The target was a bacterial DUF2282 domain-containing protein.

Target sequence: MRWALKLLTVAVALGLPLSANASQCIKAGGWGTGALESFASFMSEAAMKNSAKARLGDAVKIGPAKTKCEIKGLLYECNSSAKACK

Starting minibinder sequence: DELWNLYLKRAISERLKFVRLVKNGEMSREFARRLARKMAHAPPPPALAKIKMSDKHKRIKERRMAIVDGDEDDEDALEEAFEALLAELDQ

The predicted pose of the binder on its target:
Amino acid sequence: MRWALKLLTVAVALGLPLSANASQCIKAGGWGTGALESFASFMSEAAMKNSAKARLGDAVKIGPAKTKCEIKGLLYECNSSAKACK
Amino acid sequence: DELWNLYLKRAISERLKFVRLVKNGEMSREFARRLARKMAHAPPPPALAKIKMSDKHKRIKERRMAIVDGDEDDEDALEEAFEALLAELDQ
């Protein structure tokens, strides 16, 4: 038991962790719908940006959005994704 | 006919949401106007392309486009105009 605690302490001290000196990044996503493609696209990007901010904070840097839209009946469904880093 | 009614109702409601965002200060008027023109001139979905539009729906679609192509800067007036079109679709 005591030797396990010492190993844990040494691992923390030696682990200049990549997370300590690396950006934290996620793939943020969002979807939206609308009768008009431009509306659905806008809503999907807004959802993606809001998701990124909820996970990484308001200072998050959001890369270029990739949006794909598909029409299903009378409505467009759009999905936006972007790399978001803080 | 009913499909055109549903489509026009949703499309006008989407435009009304942008007008309200501008009123609330959540979207700039210039940005909203650019999106509105793109939306007004978008082709209808393929599911509707084979269905004839009634004279009522033709007039409503043309009035929707005329509102967007006008230079109306008053968001209260825009909101009222789009709400009137929605009310006509419910008759």

Nothing here was measured in an experiment; all structures and binding effects are computational predictions.

Round 1 took the starting design as its template and changed binder glutamate 14 to glycine. From helix 1, Glu14 had packed against target Gly34, Ala35 and Phe39 and hydrogen bonded to the backbone of Ala35 and Leu36. The predicted effect was strongly negative. No reliable binding pose emerged, probably because glycine has no side chain to make those bonds.

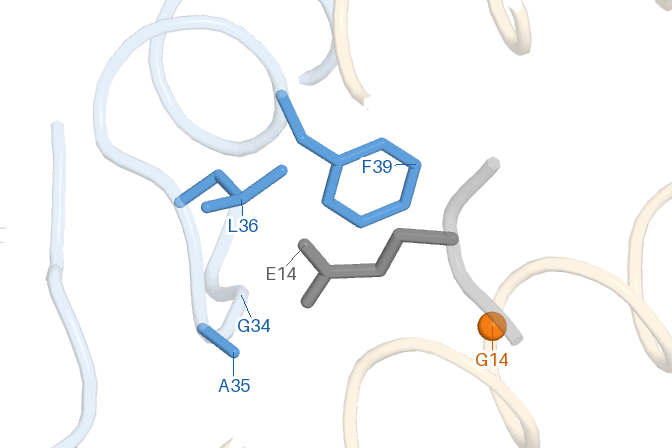
Glutamate 14 to glycine, with the old side chain in gray, the new residue in orange, and target Gly34, Ala35, Leu36 and Phe39 in blue. Here and below, any dashes link polar atoms that lie close in one sampled model; the discussion ignores those that don't recur across predictions.

Round 2 changed phenylalanine 18 to tyrosine, at a helix 1 position resting against target Phe39 and Phe42. This was predicted to impair binding severely. The complex became uncertain, perhaps because the added hydroxyl was poorly suited to a greasy, aromatic patch.

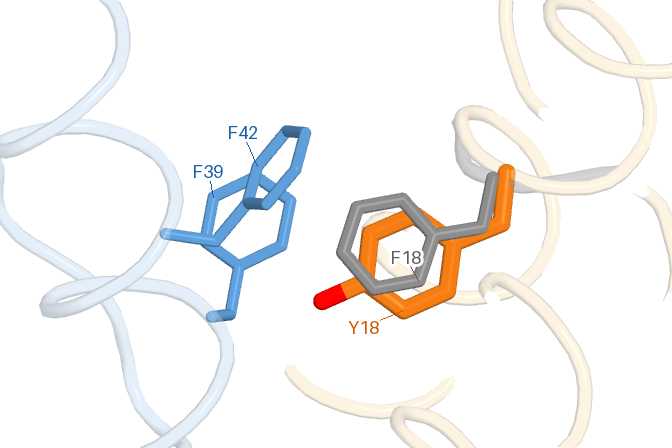
Phenylalanine 18 to tyrosine, overlaid on the template's pose, with target Phe39 and Phe42.

In round 3, the mutation was alanine 11 to serine, where helix 1 met target Leu36. The variant underperformed in silico. It had no dependable pose, but a polar hydroxyl is plausibly a poor neighbor for leucine.

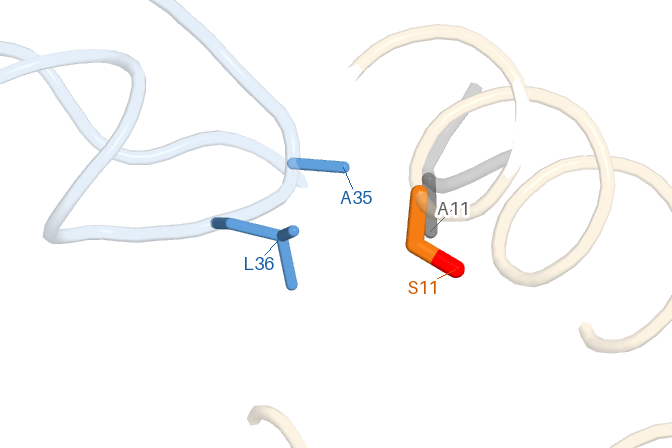
Alanine 11 to serine, beside target Ala35 and Leu36.

Round 4 tried arginine 10 to tryptophan. Also on helix 1, Arg10 had hydrogen bonded to target Thr33 and lain against Ala35 and Leu75. The mutation was predicted to be very harmful. The binder could not be placed with confidence, suggesting that a rigid ring could not replace arginine's flexible stem and polar tip.

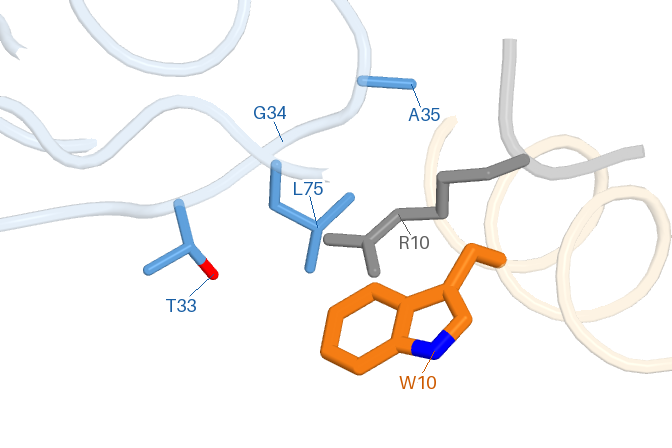
Arginine 10 to tryptophan, with target Thr33, Gly34, Ala35 and Leu75.

Round 5 changed alanine 47 to arginine, in a binder loop where the alanine only grazed target Gly73 and Leu74. The predicted effect was negative. The pose was unresolved, and such a light original contact did not explain why.

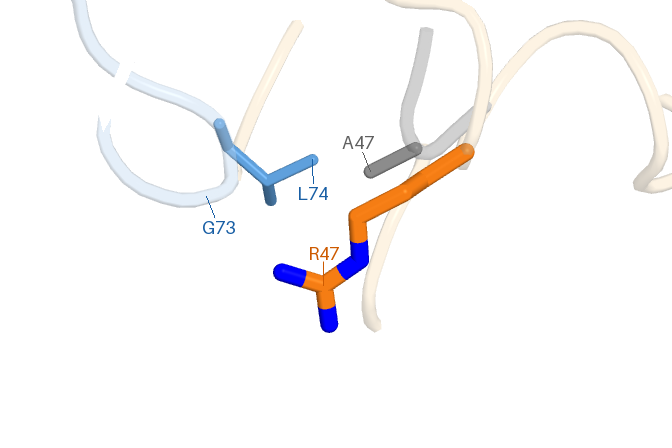
Alanine 47 to arginine, near target Gly73 and Leu74.

Round 6 paired leucine 6 to asparagine with glutamate 14 to arginine. On helix 1, Leu6 had brushed target Leu74, while Glu14 held the backbone of Ala35 and Leu36. The pair underperformed badly in silico and gave no trustworthy pose. Arginine's side chain cannot accept hydrogen bonds as glutamate's does, a possible cause, though neither mutation was tested alone.

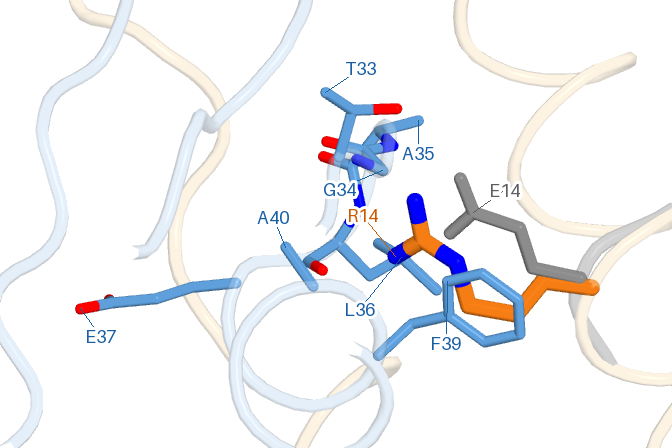
Glutamate 14 to arginine, overlaid on the template's pose, with target residues including Ala35, Leu36 and Phe39.

Round 7 changed alanine 47 to histidine, again at the fringe of target Gly73 and Leu74. It was predicted to impair binding. The binder's placement was uncertain, and the contacts offered no clear reason.

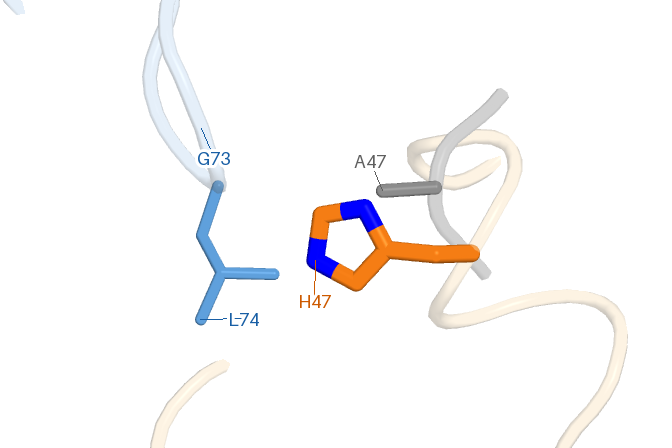
Alanine 47 to histidine, near target Gly73 and Leu74.

Round 8 combined alanine 11 to methionine with glutamate 14 to alanine. Both original residues had touched target Leu36, Ala11 by packing and Glu14 by hydrogen bonding. The predicted effect was strongly negative, with no convincing pose. Added bulk, lost hydrogen bonds or both could have been responsible.

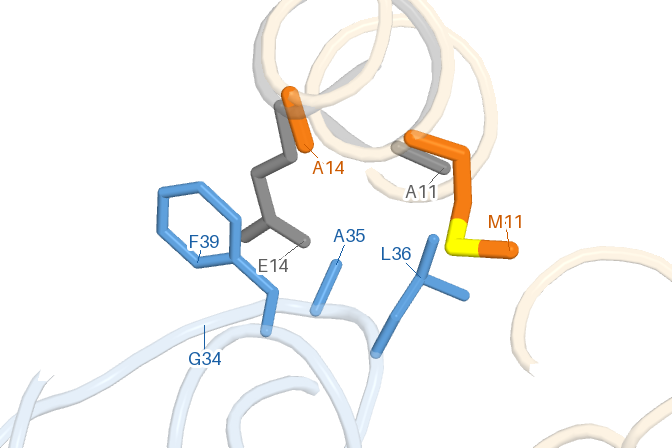
Alanine 11 to methionine and glutamate 14 to alanine, overlaid on the template's pose, with target Gly34, Ala35, Leu36 and Phe39.

Round 9 changed arginine 10 to glutamate and phenylalanine 31 to aspartate. Arg10 had reached target Thr33, Ala35 and Leu75, and Phe31, on helix 2, had leaned on Phe42. Together the mutations were predicted to be harmful, so the starting design remained the template. No pose was well defined; acidic groups may have sat poorly against these largely nonpolar partners.

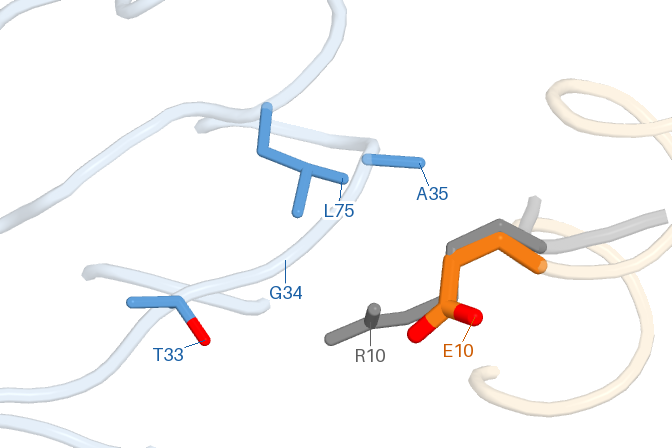
Arginine 10 to glutamate, with target Thr33, Gly34, Ala35 and Leu75.

Round 10 tried alanine 42 to glutamate, at a binder loop position that had made no consistent contact with the target. The predicted effect was positive, and this variant became the template. Binder Glu42 packed against target Leu36 and Glu37, and hydrogen bonded to the backbone of Glu37 and Ser38 and to the Ser38 side chain. Backbone NH groups at the start of a helix often lack partners, which probably made this a good site for a carboxylate despite the acidic neighbor.

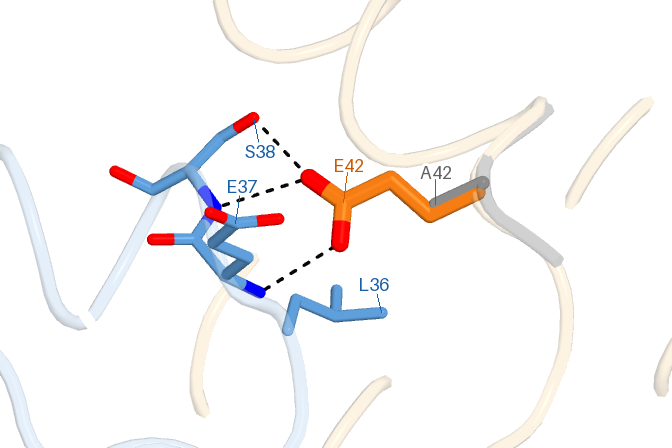
Alanine 42 to glutamate, with target Leu36, Glu37 and Ser38.

Round 11 paired lysine 17 to tyrosine with phenylalanine 31 to lysine. Lys17, on helix 1, had rested on target Phe39, and Phe31 on target Phe42. The variant outperformed the template in silico, and both mutations were carried forward. Tyr17 touched target Met43 as well as Phe39, while Lys31 only skimmed Phe42 and binder Leu21 now packed against it. Broader coverage of this hydrophobic patch was a plausible reason, but neither mutation could be credited separately.

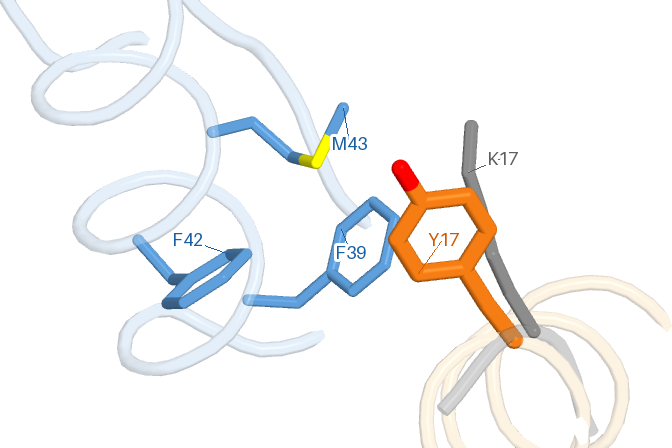
Lysine 17 to tyrosine, with target Phe39, Phe42 and Met43.

Round 12 changed tyrosine 7 to isoleucine and glutamate 14 to tryptophan. Tyr7 had packed from helix 1 onto target Ala35, in the same loop whose backbone Glu14 bonded to. This combination was predicted to impair binding greatly. It yielded no reliable pose, consistent with losing the glutamate's bonds, although the isoleucine may have contributed.

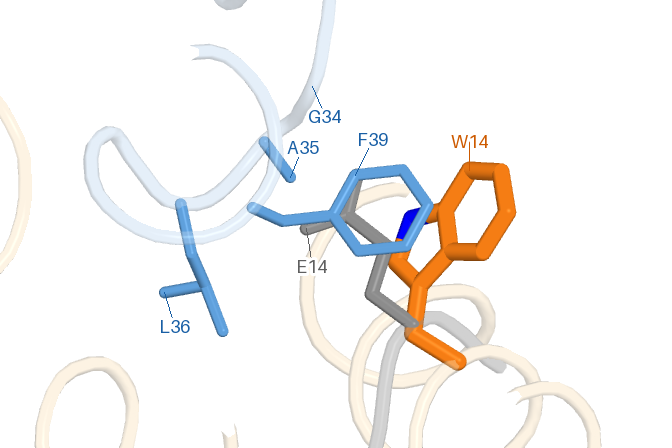
Glutamate 14 to tryptophan, overlaid on the template's pose, with target Gly34, Ala35, Leu36 and Phe39.

Round 13 applied glutamate 14 to glycine to the updated template, where Glu14 still engaged target Gly34, Ala35, Leu36 and Phe39. The mutation was predicted to be very harmful. Gly14 scarcely reached Phe39, and a new contact between binder Tyr7 and target Leu36 apparently could not replace the missing hydrogen bonds.

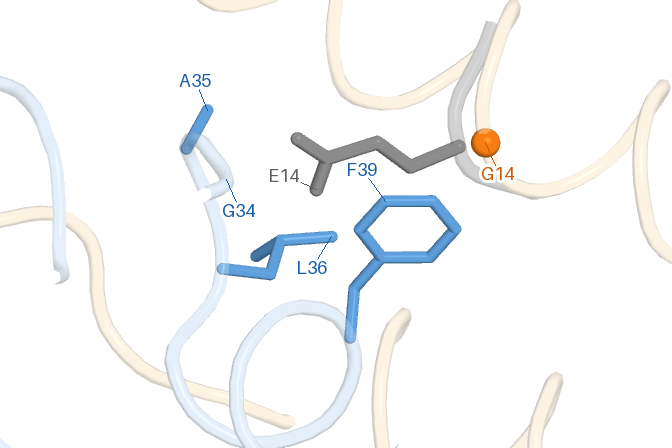
Glutamate 14 to glycine, with target Gly34, Ala35, Leu36 and Phe39.

In round 14, the mutation was phenylalanine 18 to valine, replacing the ring that lay against target Phe39 and Phe42. It was predicted to improve binding and joined the template. Val18 kept only the Phe39 contact, while binder Arg10 regained its packing on target Leu75 and binder Leu35 settled against target Ser38. Unlike tyrosine, valine is small and wholly nonpolar, which may have let the helices seat better.

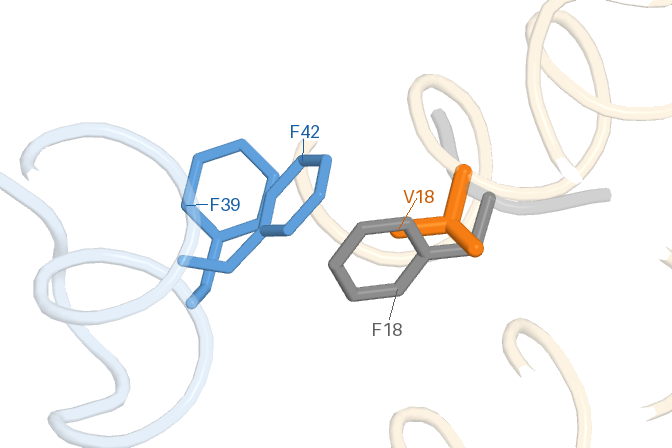
Phenylalanine 18 to valine, beside target Phe39 and Phe42.

Round 15 changed alanine 11 to lysine, where the alanine's methyl group had met target Leu36. The variant underperformed the template by a wide margin in silico. Lys11 still touched Leu36, and binder Pro45 picked up target Ile71, but binder Arg10 lost its bond to Thr33 and binder Lys38 left target Ser38. A long, charged side chain in a snug spot probably shifted the interface.

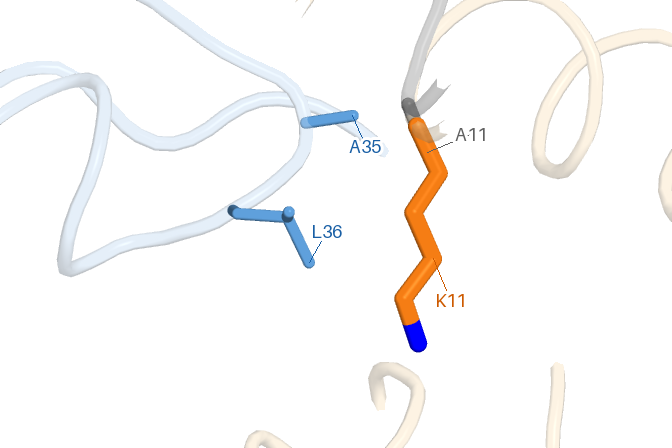
Alanine 11 to lysine, beside target Ala35 and Leu36.

Round 16 tested glutamate 14 to glycine in the Val18 template, where Glu14 made its usual bonds to the target's Ala35 and Leu36 backbone. The predicted effect was negative. Gly14 merely brushed target Phe39, binder Arg10 let go of Thr33 and Ala35, binder Lys38 lost Ser38, and binder Glu42 came close to the like charge of target Glu37. Binder Tyr7 and Pro45 gained packing on target Leu36 and Ile71, respectively. These scattered shifts suggested that Glu14 helped position the whole binder.

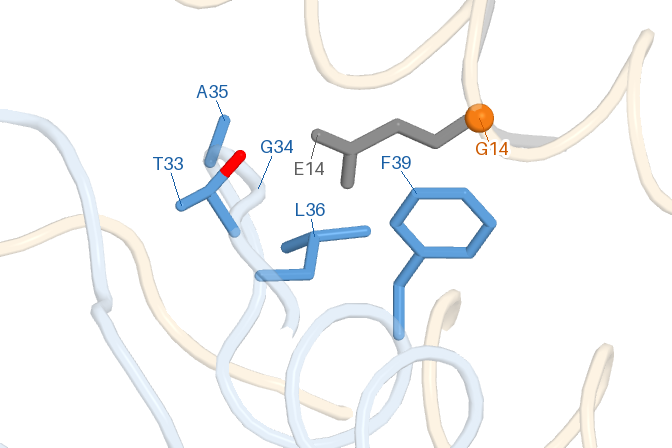
Glutamate 14 to glycine, with target Thr33, Gly34, Ala35, Leu36 and Phe39.

Round 17 tried alanine 11 to tyrosine, at the contact with target Leu36. It was predicted to be harmful. Tyr11 kept that contact, and binder Tyr7 and Pro45 again reached Leu36 and Ile71. However, binder Arg10 lost target Thr33 and Leu75, and Glu42 drew near the negative charge of target Glu37. The ring likely needed more room than the site offered.

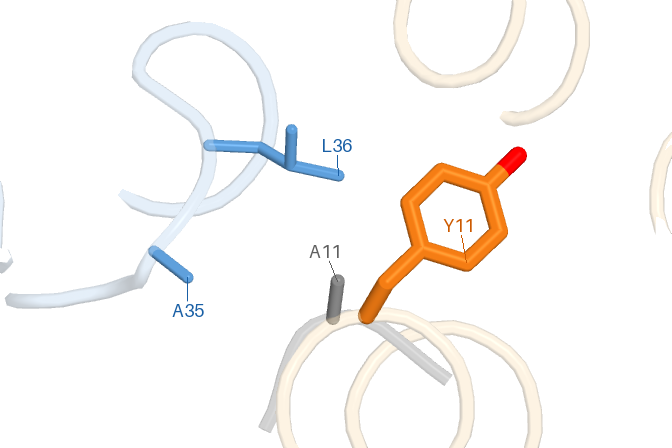
Alanine 11 to tyrosine, beside target Ala35 and Leu36.

The best design in the series was the round 14 variant, carrying lysine 17 to tyrosine, phenylalanine 18 to valine, phenylalanine 31 to lysine and alanine 42 to glutamate. It far outperformed the starting design in silico, and its interface was predicted with confidence.

Final sequence: DELWNLYLKRAISERLYVVRLVKNGEMSREKARRLARKMAHEPPPPALAKIKMSDKHKRIKERRMAIVDGDEDDEDALEEAFEALLAELDQ

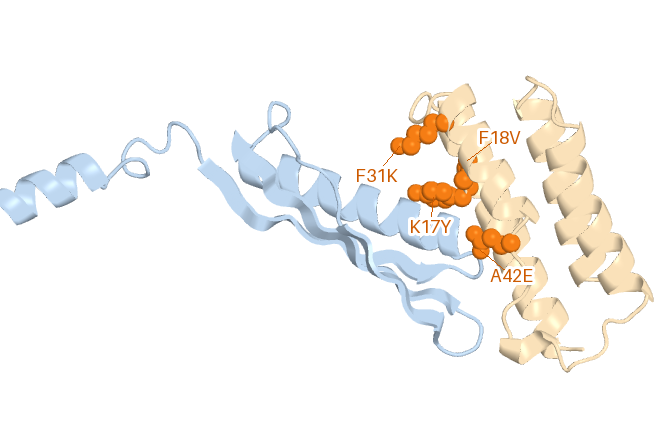
The final complex, with the target in pale blue, the binder in pale orange, and side chains that differ from the start as orange spheres.

For this target, the predictions favor glutamates that hydrogen bond to exposed backbone: binder Glu14 at target Ala35 and Leu36, and binder Glu42 at target Glu37 and Ser38. Nearby, they favor arginine at binder position 10 to reach target Thr33, and a small, nonpolar alanine at position 11 against target Leu36. The target's Phe39, Phe42 and Met43 patch was best covered by largely hydrophobic side chains, with a compact valine at binder position 18 alongside Leu21, Met27, Leu35, Met39 and Tyr17, the last introduced only together with Lys31. Binder Tyr7 on target Ala35, and binder Pro45 and Leu48 on target Leu74, rounded out the packing. On the binder, the predictions argue against replacing Glu14 or Arg10, and against polar or bulky residues at position 11, tyrosine at 18, and arginine or histidine at 47.